# Reading a nanobody interface on a Stappiaceae surface antigen domain

The target is a surface antigen domain-containing protein from Stappiaceae, possibly just one domain of it: MLAACSPTASVKPDAQSNTVLTNQDQRLARGAFQNALEKSMSGKSVTWKNAATGASGSITPVKTWKTSAGVYCREYRERIRLASGQSQTNKGSACRSKGGTWQTA

The starting binder is a nanobody: QVQLVESGGALVQPGGSLRLSCAASGFTSGISRPRWYRQAPGKEREWVAGMAVLLGLTSYEDSVKGRFTISRDDARNTVYLQMNSLKPEDTAVYYCNVRADGDYWGQGTQVTVSS

Predicted starting complex, target first:
Amino acid sequence: MLAACSPTASVKPDAQSNTVLTNQDQRLARGAFQNALEKSMSGKSVTWKNAATGASGSITPVKTWKTSAGVYCREYRERIRLASGQSQTNKGSACRSKGGTWQTA
Amino acid sequence: QVQLVESGGALVQPGGSLRLSCAASGFTSGISRPRWYRQAPGKEREWVAGMAVLLGLTSYEDSVKGRFTISRDDARNTVYLQMNSLKPEDTAVYYCNVRADGDYWGQGTQVTVSS
């Protein structure tokens, strides 16, 4: 079983960071994250864009498996484009909780 | 190029606290996917905690939930693991892991919880 249902971390914008996303950027990204992992076929991206900041990104599931405990998990690629124009690509994994939300691992 | 260096491991009594640090260098952007793993003698390395910084999410293995907190100081490129209410079962080498353009590991820091 992965993390609790709710995020516990507090994230604040920081102009000194190379990877600055606002709280609203993160909410859009989390929506795309949940949508992509729940509904998208592997290889099909879900995008998000915050017109107010210019930030955007995508979540692309890349494979799916089931653990020995019967939990569905997916590997995904995430890409963001910051307001600065800088882009970043990361890989992640997440598993589906009993409550129907995907939690990162 | 990319380096991760853990520190803060120590011998502590049950119920004690430690804060582990993972100093990162060589990344072209901030640390977006920091994770902590641990490995007890004779056992496989297991995931303990992770942060999806760009999503604003943290997650924890069940046995450490409520006792351990992962955090990040972007200005210092440092990842932390605050460990409270330590138990003998937490004895392990703790490894920092960062996912970025690749999958990077530190050398580990020993935590021993013993009377």

Numbering runs sequentially along each chain, with no antibody scheme. The site spans a helical stretch (Q26, A29, R30, F33), strands carrying Y76, E78, I80 and Q88 to S93, loop residues such as L21, and the tail at T104 and A105. The binder's CDR2 meets the helix, strands and tail, while CDR1 forms hydrogen bonds to the strands.

Nothing here is measured in a lab: every structure and every effect is a computed prediction. Each round mutates the parent sequence, the best design so far, and is judged against it.

## Light contacts in CDR2 and CDR1

What happens with G to V at position 56, where the binder's glycine only brushes the target's Q26 and R30? The mutation is predicted to destabilize the complex severely, and no reliable pose emerges. Glycine may permit a turn or a close approach that branched valine cannot.

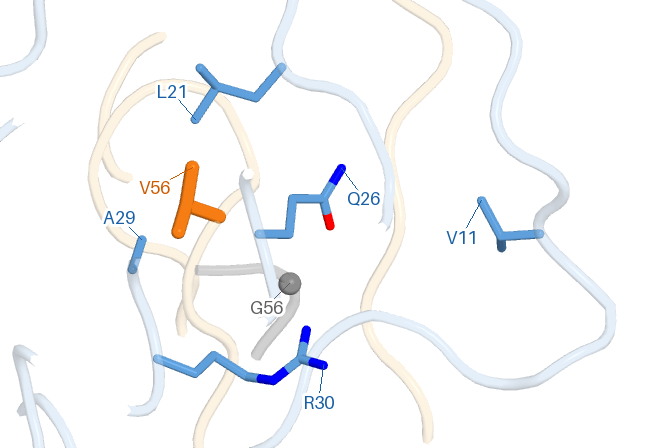
G to V at position 56 near target Q26, A29 and R30, with the old side chain gray, the new one orange and target residues blue. Throughout, dashed lines are the polar contacts of just the one model drawn; the description keeps to bonds found in a majority of the models.

And R to K at position 35, where the arginine grazes the target's A105? Predicted binding is essentially unchanged, so the parent sequence stays. Lysine keeps both the positive charge and the faint contact.

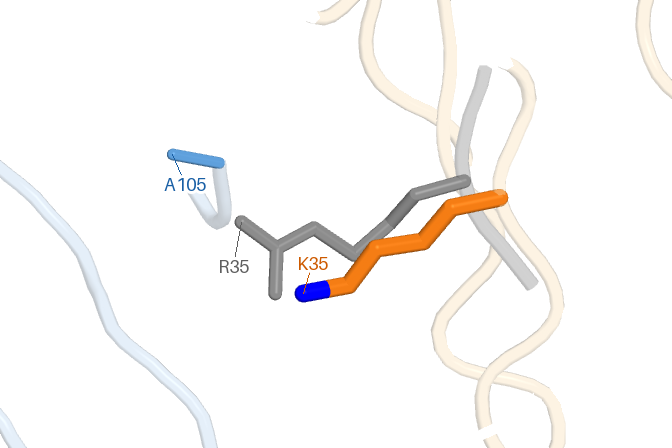
R to K at position 35 beside target A105.

The binder's S29 lies lightly against the target's Q88, so what does S to H at position 29 do? The complex is predicted to be about as stable as before, and serine stays. Histidine does pack against Q88, a reminder that added contact need not bring a gain.

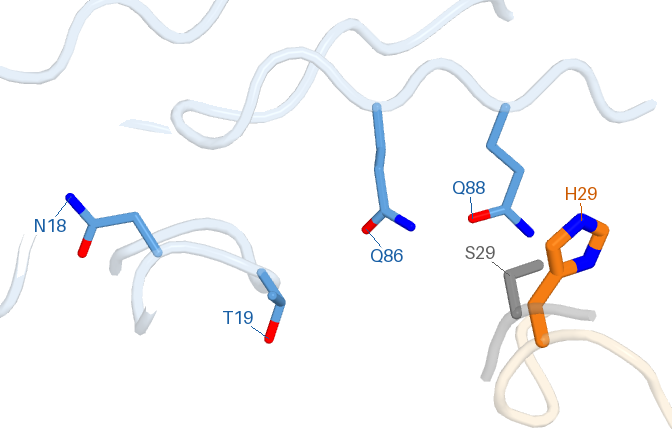
S to H at position 29 near target N18, Q86 and Q88.

## CDR2 against the helix

The binder's L55 rests on the target's A29, R30 and F33, and its backbone hydrogen-bonds to R30. How does L to R at position 55 fare? It is predicted to diminish binding sharply, leaving no dependable pose. A positive charge probably suits neither this nonpolar patch nor the neighboring arginine.

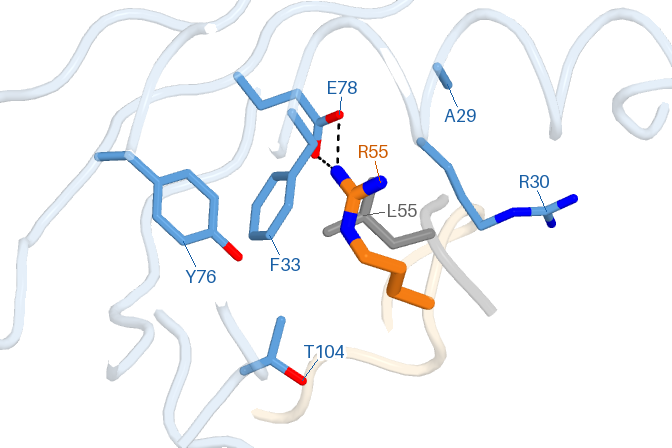
L to R at position 55 among target A29, R30 and F33.

What about L to Q at position 57, whose leucine packs against the target's R30? Here the mutation is predicted to destabilize the complex greatly, and the binder cannot be placed with confidence. Arginine's stem offers a hydrocarbon surface, which polar glutamine may cover poorly.

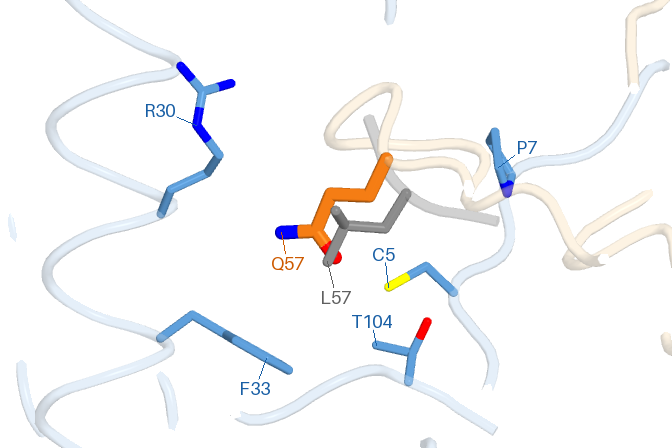
L to Q at position 57 near target R30, F33 and T104.

Leucine's isomer comes next: how does L to I at position 57 affect that packing on R30? It is predicted to diminish binding. The pose moves, isoleucine only skims the target's R30 and T104, and the binder's A52 loses its packing on T104. Since size and hydrophobicity are preserved, the branching pattern seems to matter.

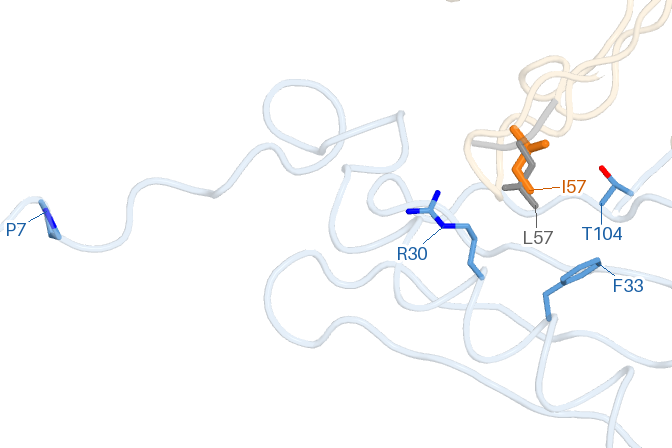
L to I at position 57 near target R30, F33 and T104.

Back on the patch of A29, R30 and F33, what follows from L to Y at position 55? The change is predicted to destabilize the complex. Tyrosine keeps leucine's contacts and also packs on and hydrogen-bonds to the target's E78, but the pose shifts. Accommodating the ring may cost more than the new bond repays.

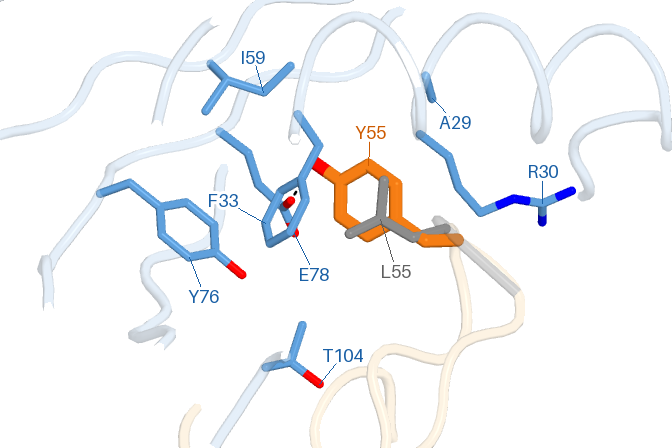
L to Y at position 55 among target A29, R30, F33 and E78.

What if that same helix-packing leucine shrinks, with L to S at position 55? A steep loss of binding is predicted, with no trustworthy pose. Serine probably leaves the patch uncovered. Of the replacements here, tyrosine does least harm, consistent with a need for nonpolar bulk that leucine supplies best.

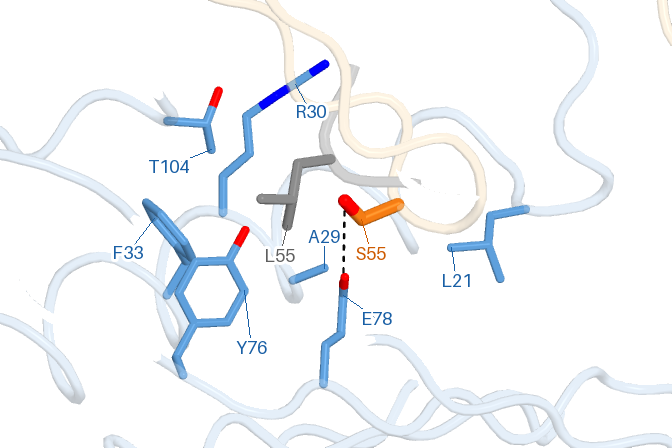
L to S at position 55 near target A29, R30 and F33.

How does an aromatic ring do in place of the leucine lying on R30, with L to F at position 57? It is predicted to destabilize the complex heavily, and no convincing pose is found. Together with isoleucine, this suggests that hydrophobicity alone is insufficient and that leucine's shape fits the space.

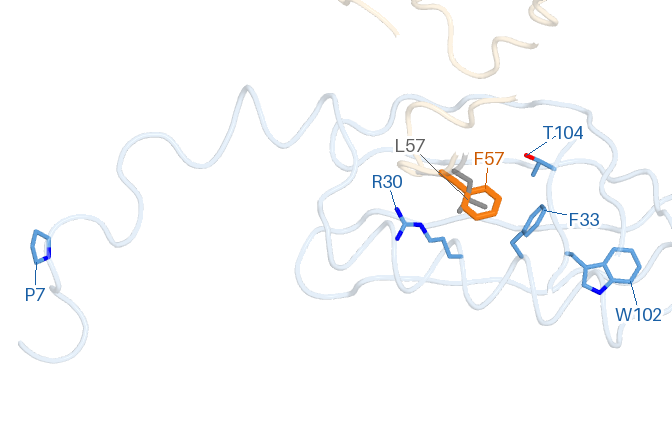
L to F at position 57 near target R30, F33 and W102.

## Between the helix and the strands

The binder's V53 hydrogen-bonds to the target's Q26 through its backbone. What does V to Q at position 53 bring? The mutation is predicted to diminish binding drastically, and the pose becomes uncertain. Glutamine has the same backbone groups, so valine's compact side chain may help hold the loop in place.

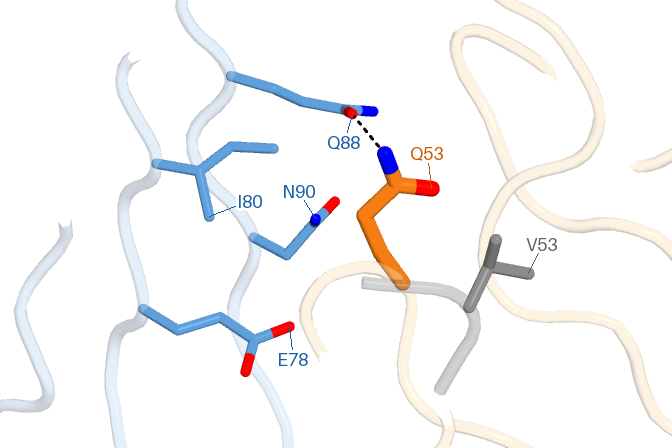
V to Q at position 53 near target E78, I80, Q88 and N90.

And V to Y at position 53, at that same backbone link to Q26? This is predicted to destabilize the complex, though less than glutamine. In a shifted pose, tyrosine packs on the target's V20 and the Q26 bond is gone. The binder's R33 gains packing on the target's Y76, while its A52 leaves T104. Again, a longer side chain appears to unsettle the loop.

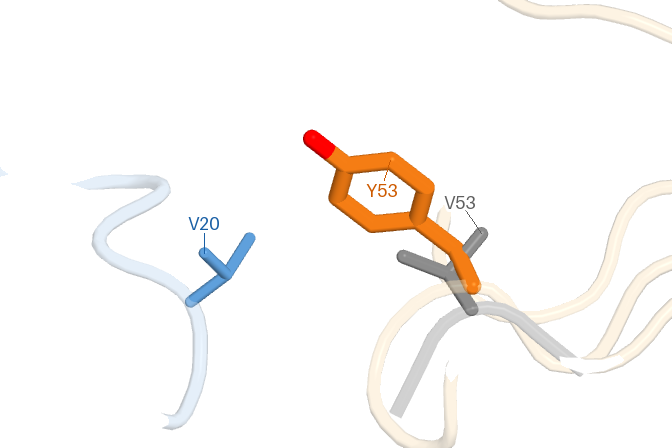
V to Y at position 53 beside target V20.

In CDR1, S32 hydrogen-bonds to the target's Q88 and N90. What comes of S to G at position 32? Binding is predicted to diminish greatly, with no credible pose remaining. Glycine removes the hydroxyl and loosens the backbone, and either could explain the loss.

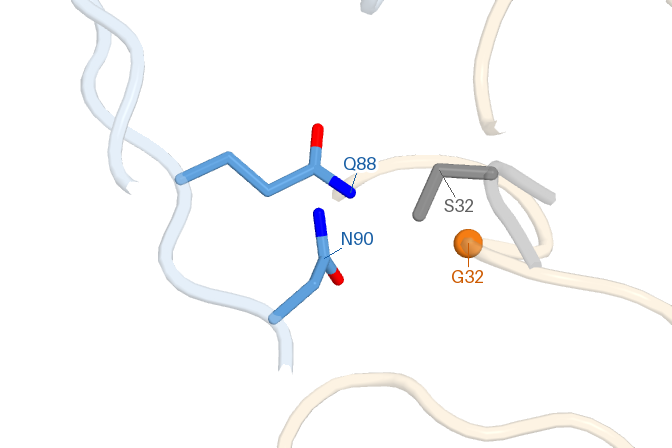
S to G at position 32 near target Q88 and N90, with the variant laid onto the earlier design's pose.

The binder's L54 nestles against the target's L21, E78 and I80. With that mix of neighbors, how does L to R at position 54 fare? It is predicted to destabilize the complex. The pose changes, and arginine packs on I80 and Q88, hydrogen-bonds to Q88 and makes a backbone bond to Q26. It forms no salt bridge with E78, and the polar gains apparently do not replace leucine's packing.

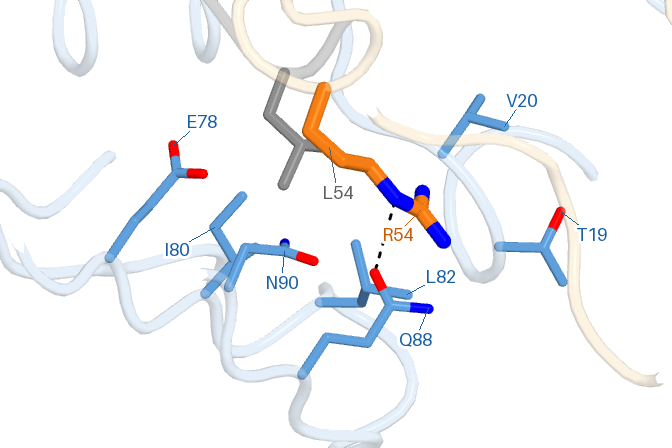
L to R at position 54 among target E78, I80 and Q88.

## The flanks of CDR2 and the target's termini

What about M to W at position 51, where methionine has no persistent contact with the target? The complex is predicted to be strongly destabilized, and no pose is well supported. Interface contacts do not explain this, though the bulky ring might distort CDR2's base.

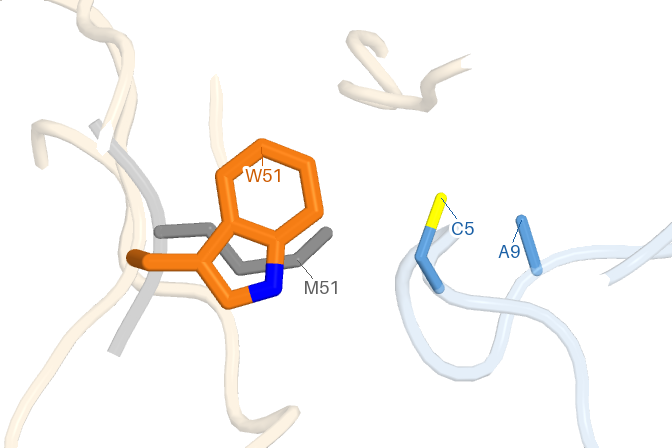
M to W at position 51 with target C5 and A9.

The binder's S59 hydrogen-bonds to the backbone of the target's T104. What does S to D at position 59 do? It is predicted to diminish binding, and the pose is left in doubt. Aspartate cannot normally donate a side-chain hydrogen bond, and its charge may sit badly near the target's C-terminus.

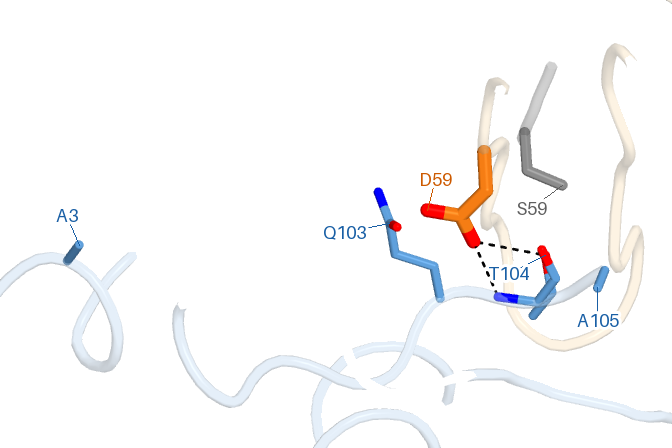
S to D at position 59 near target Q103, T104 and A105.

Next door, threonine scarcely reaches the target's A3, so how does T to Y at position 58 turn out? The mutation is predicted to destabilize the complex. Tyrosine packs on the target's C5 in an altered pose, but these contacts give no clear reason for the decline.

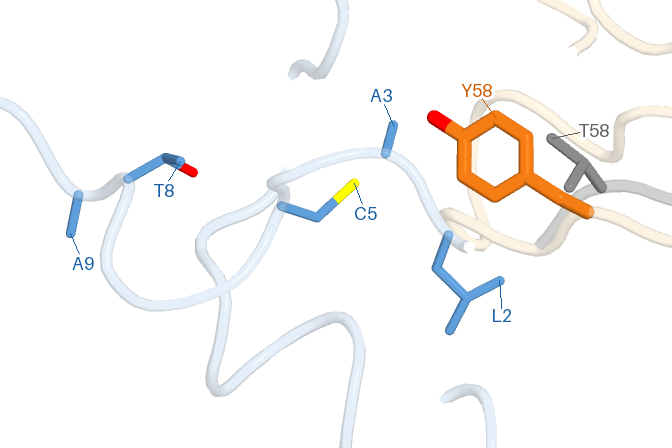
T to Y at position 58 near target A3 and C5.

## CDR1 along the strands

The binder's G30 makes only glancing contact with the target's N18 and Q88. What is the effect of G to L at position 30? It is predicted to stabilize the complex, and this variant becomes the parent sequence. The pose shifts and L30 hydrogen-bonds to Q88 through its backbone, so leucine may help by restricting the loop to a suitable shape.

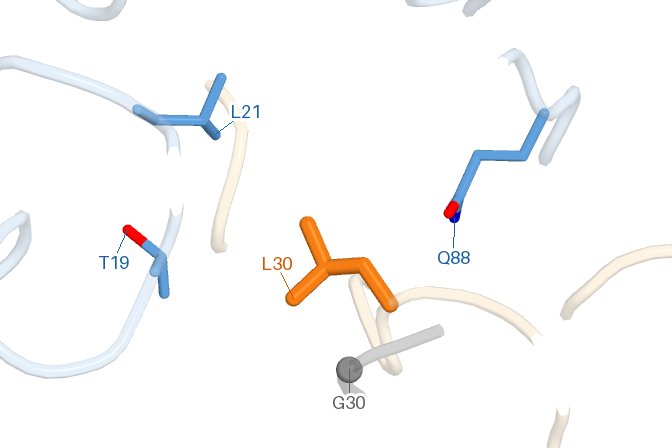
G to L at position 30 near target T19, L21 and Q88, with the old binder laid onto the new pose.

With L30 in place, what about R to S at position 33, where arginine hydrogen-bonds to the target's Y76? This is predicted to boost binding, and it is carried forward. Serine bonds to the backbone of the target's K91 as the pose adjusts. The binder's S32, L57 and S59 also gain packing on the target's N90, F33 and T104, respectively. The shorter side chain probably lets the surfaces settle closer.

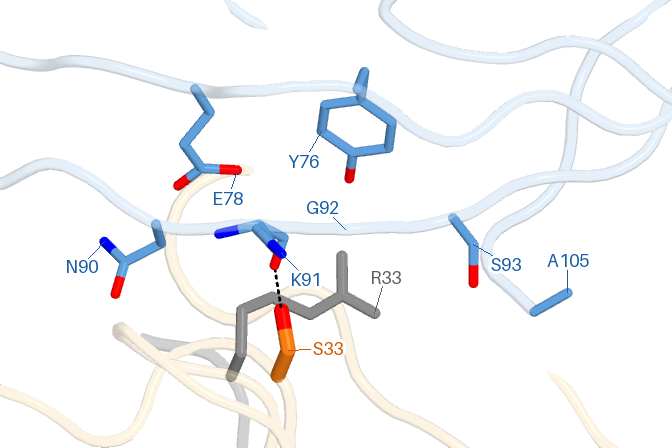
R to S at position 33 near target Y76, N90 and K91.

## What the target wants

The best design carries L30 and S33, has a confidently modelled interface, and is predicted to bind far better than the start: QVQLVESGGALVQPGGSLRLSCAASGFTSLISSPRWYRQAPGKEREWVAGMAVLLGLTSYEDSVKGRFTISRDDARNTVYLQMNSLKPEDTAVYYCNVRADGDYWGQGTQVTVSS

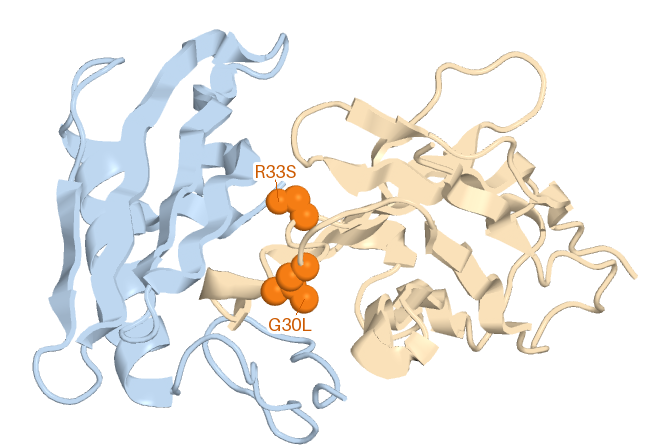
The whole final complex, with the target pale blue, the binder pale orange and the side chains that differ from the start as orange spheres.

The predictions favor a CDR2 built around leucines: L54 on the target's V20, L21, E78 and I80, L55 on A29, R30 and F33, and L57 on R30 and F33. They also favor compact V53, whose backbone bonds to Q26, and glycine at position 56.

Along the strands and tail, small hydroxyl side chains are preferred: S32 for the target's N90, S33 for the K91 backbone and S59 for the T104 backbone. Leucine at position 30 accompanies a backbone bond to Q88. In the final model, the binder's R35 and W47 meet A105 and its R99 forms a salt bridge with E75, although W47 and R99 are untested.

The predictions argue against polar, charged or aromatic replacements for the CDR2 leucines, and even against isoleucine at 57. They also disfavor bulky rings at 51, 53 and 58, glutamine at 53, valine at 56, glycine at 32 and aspartate at 59. On this target, the modelled fit of whole loops seems to count for more than any extra contact from one side chain.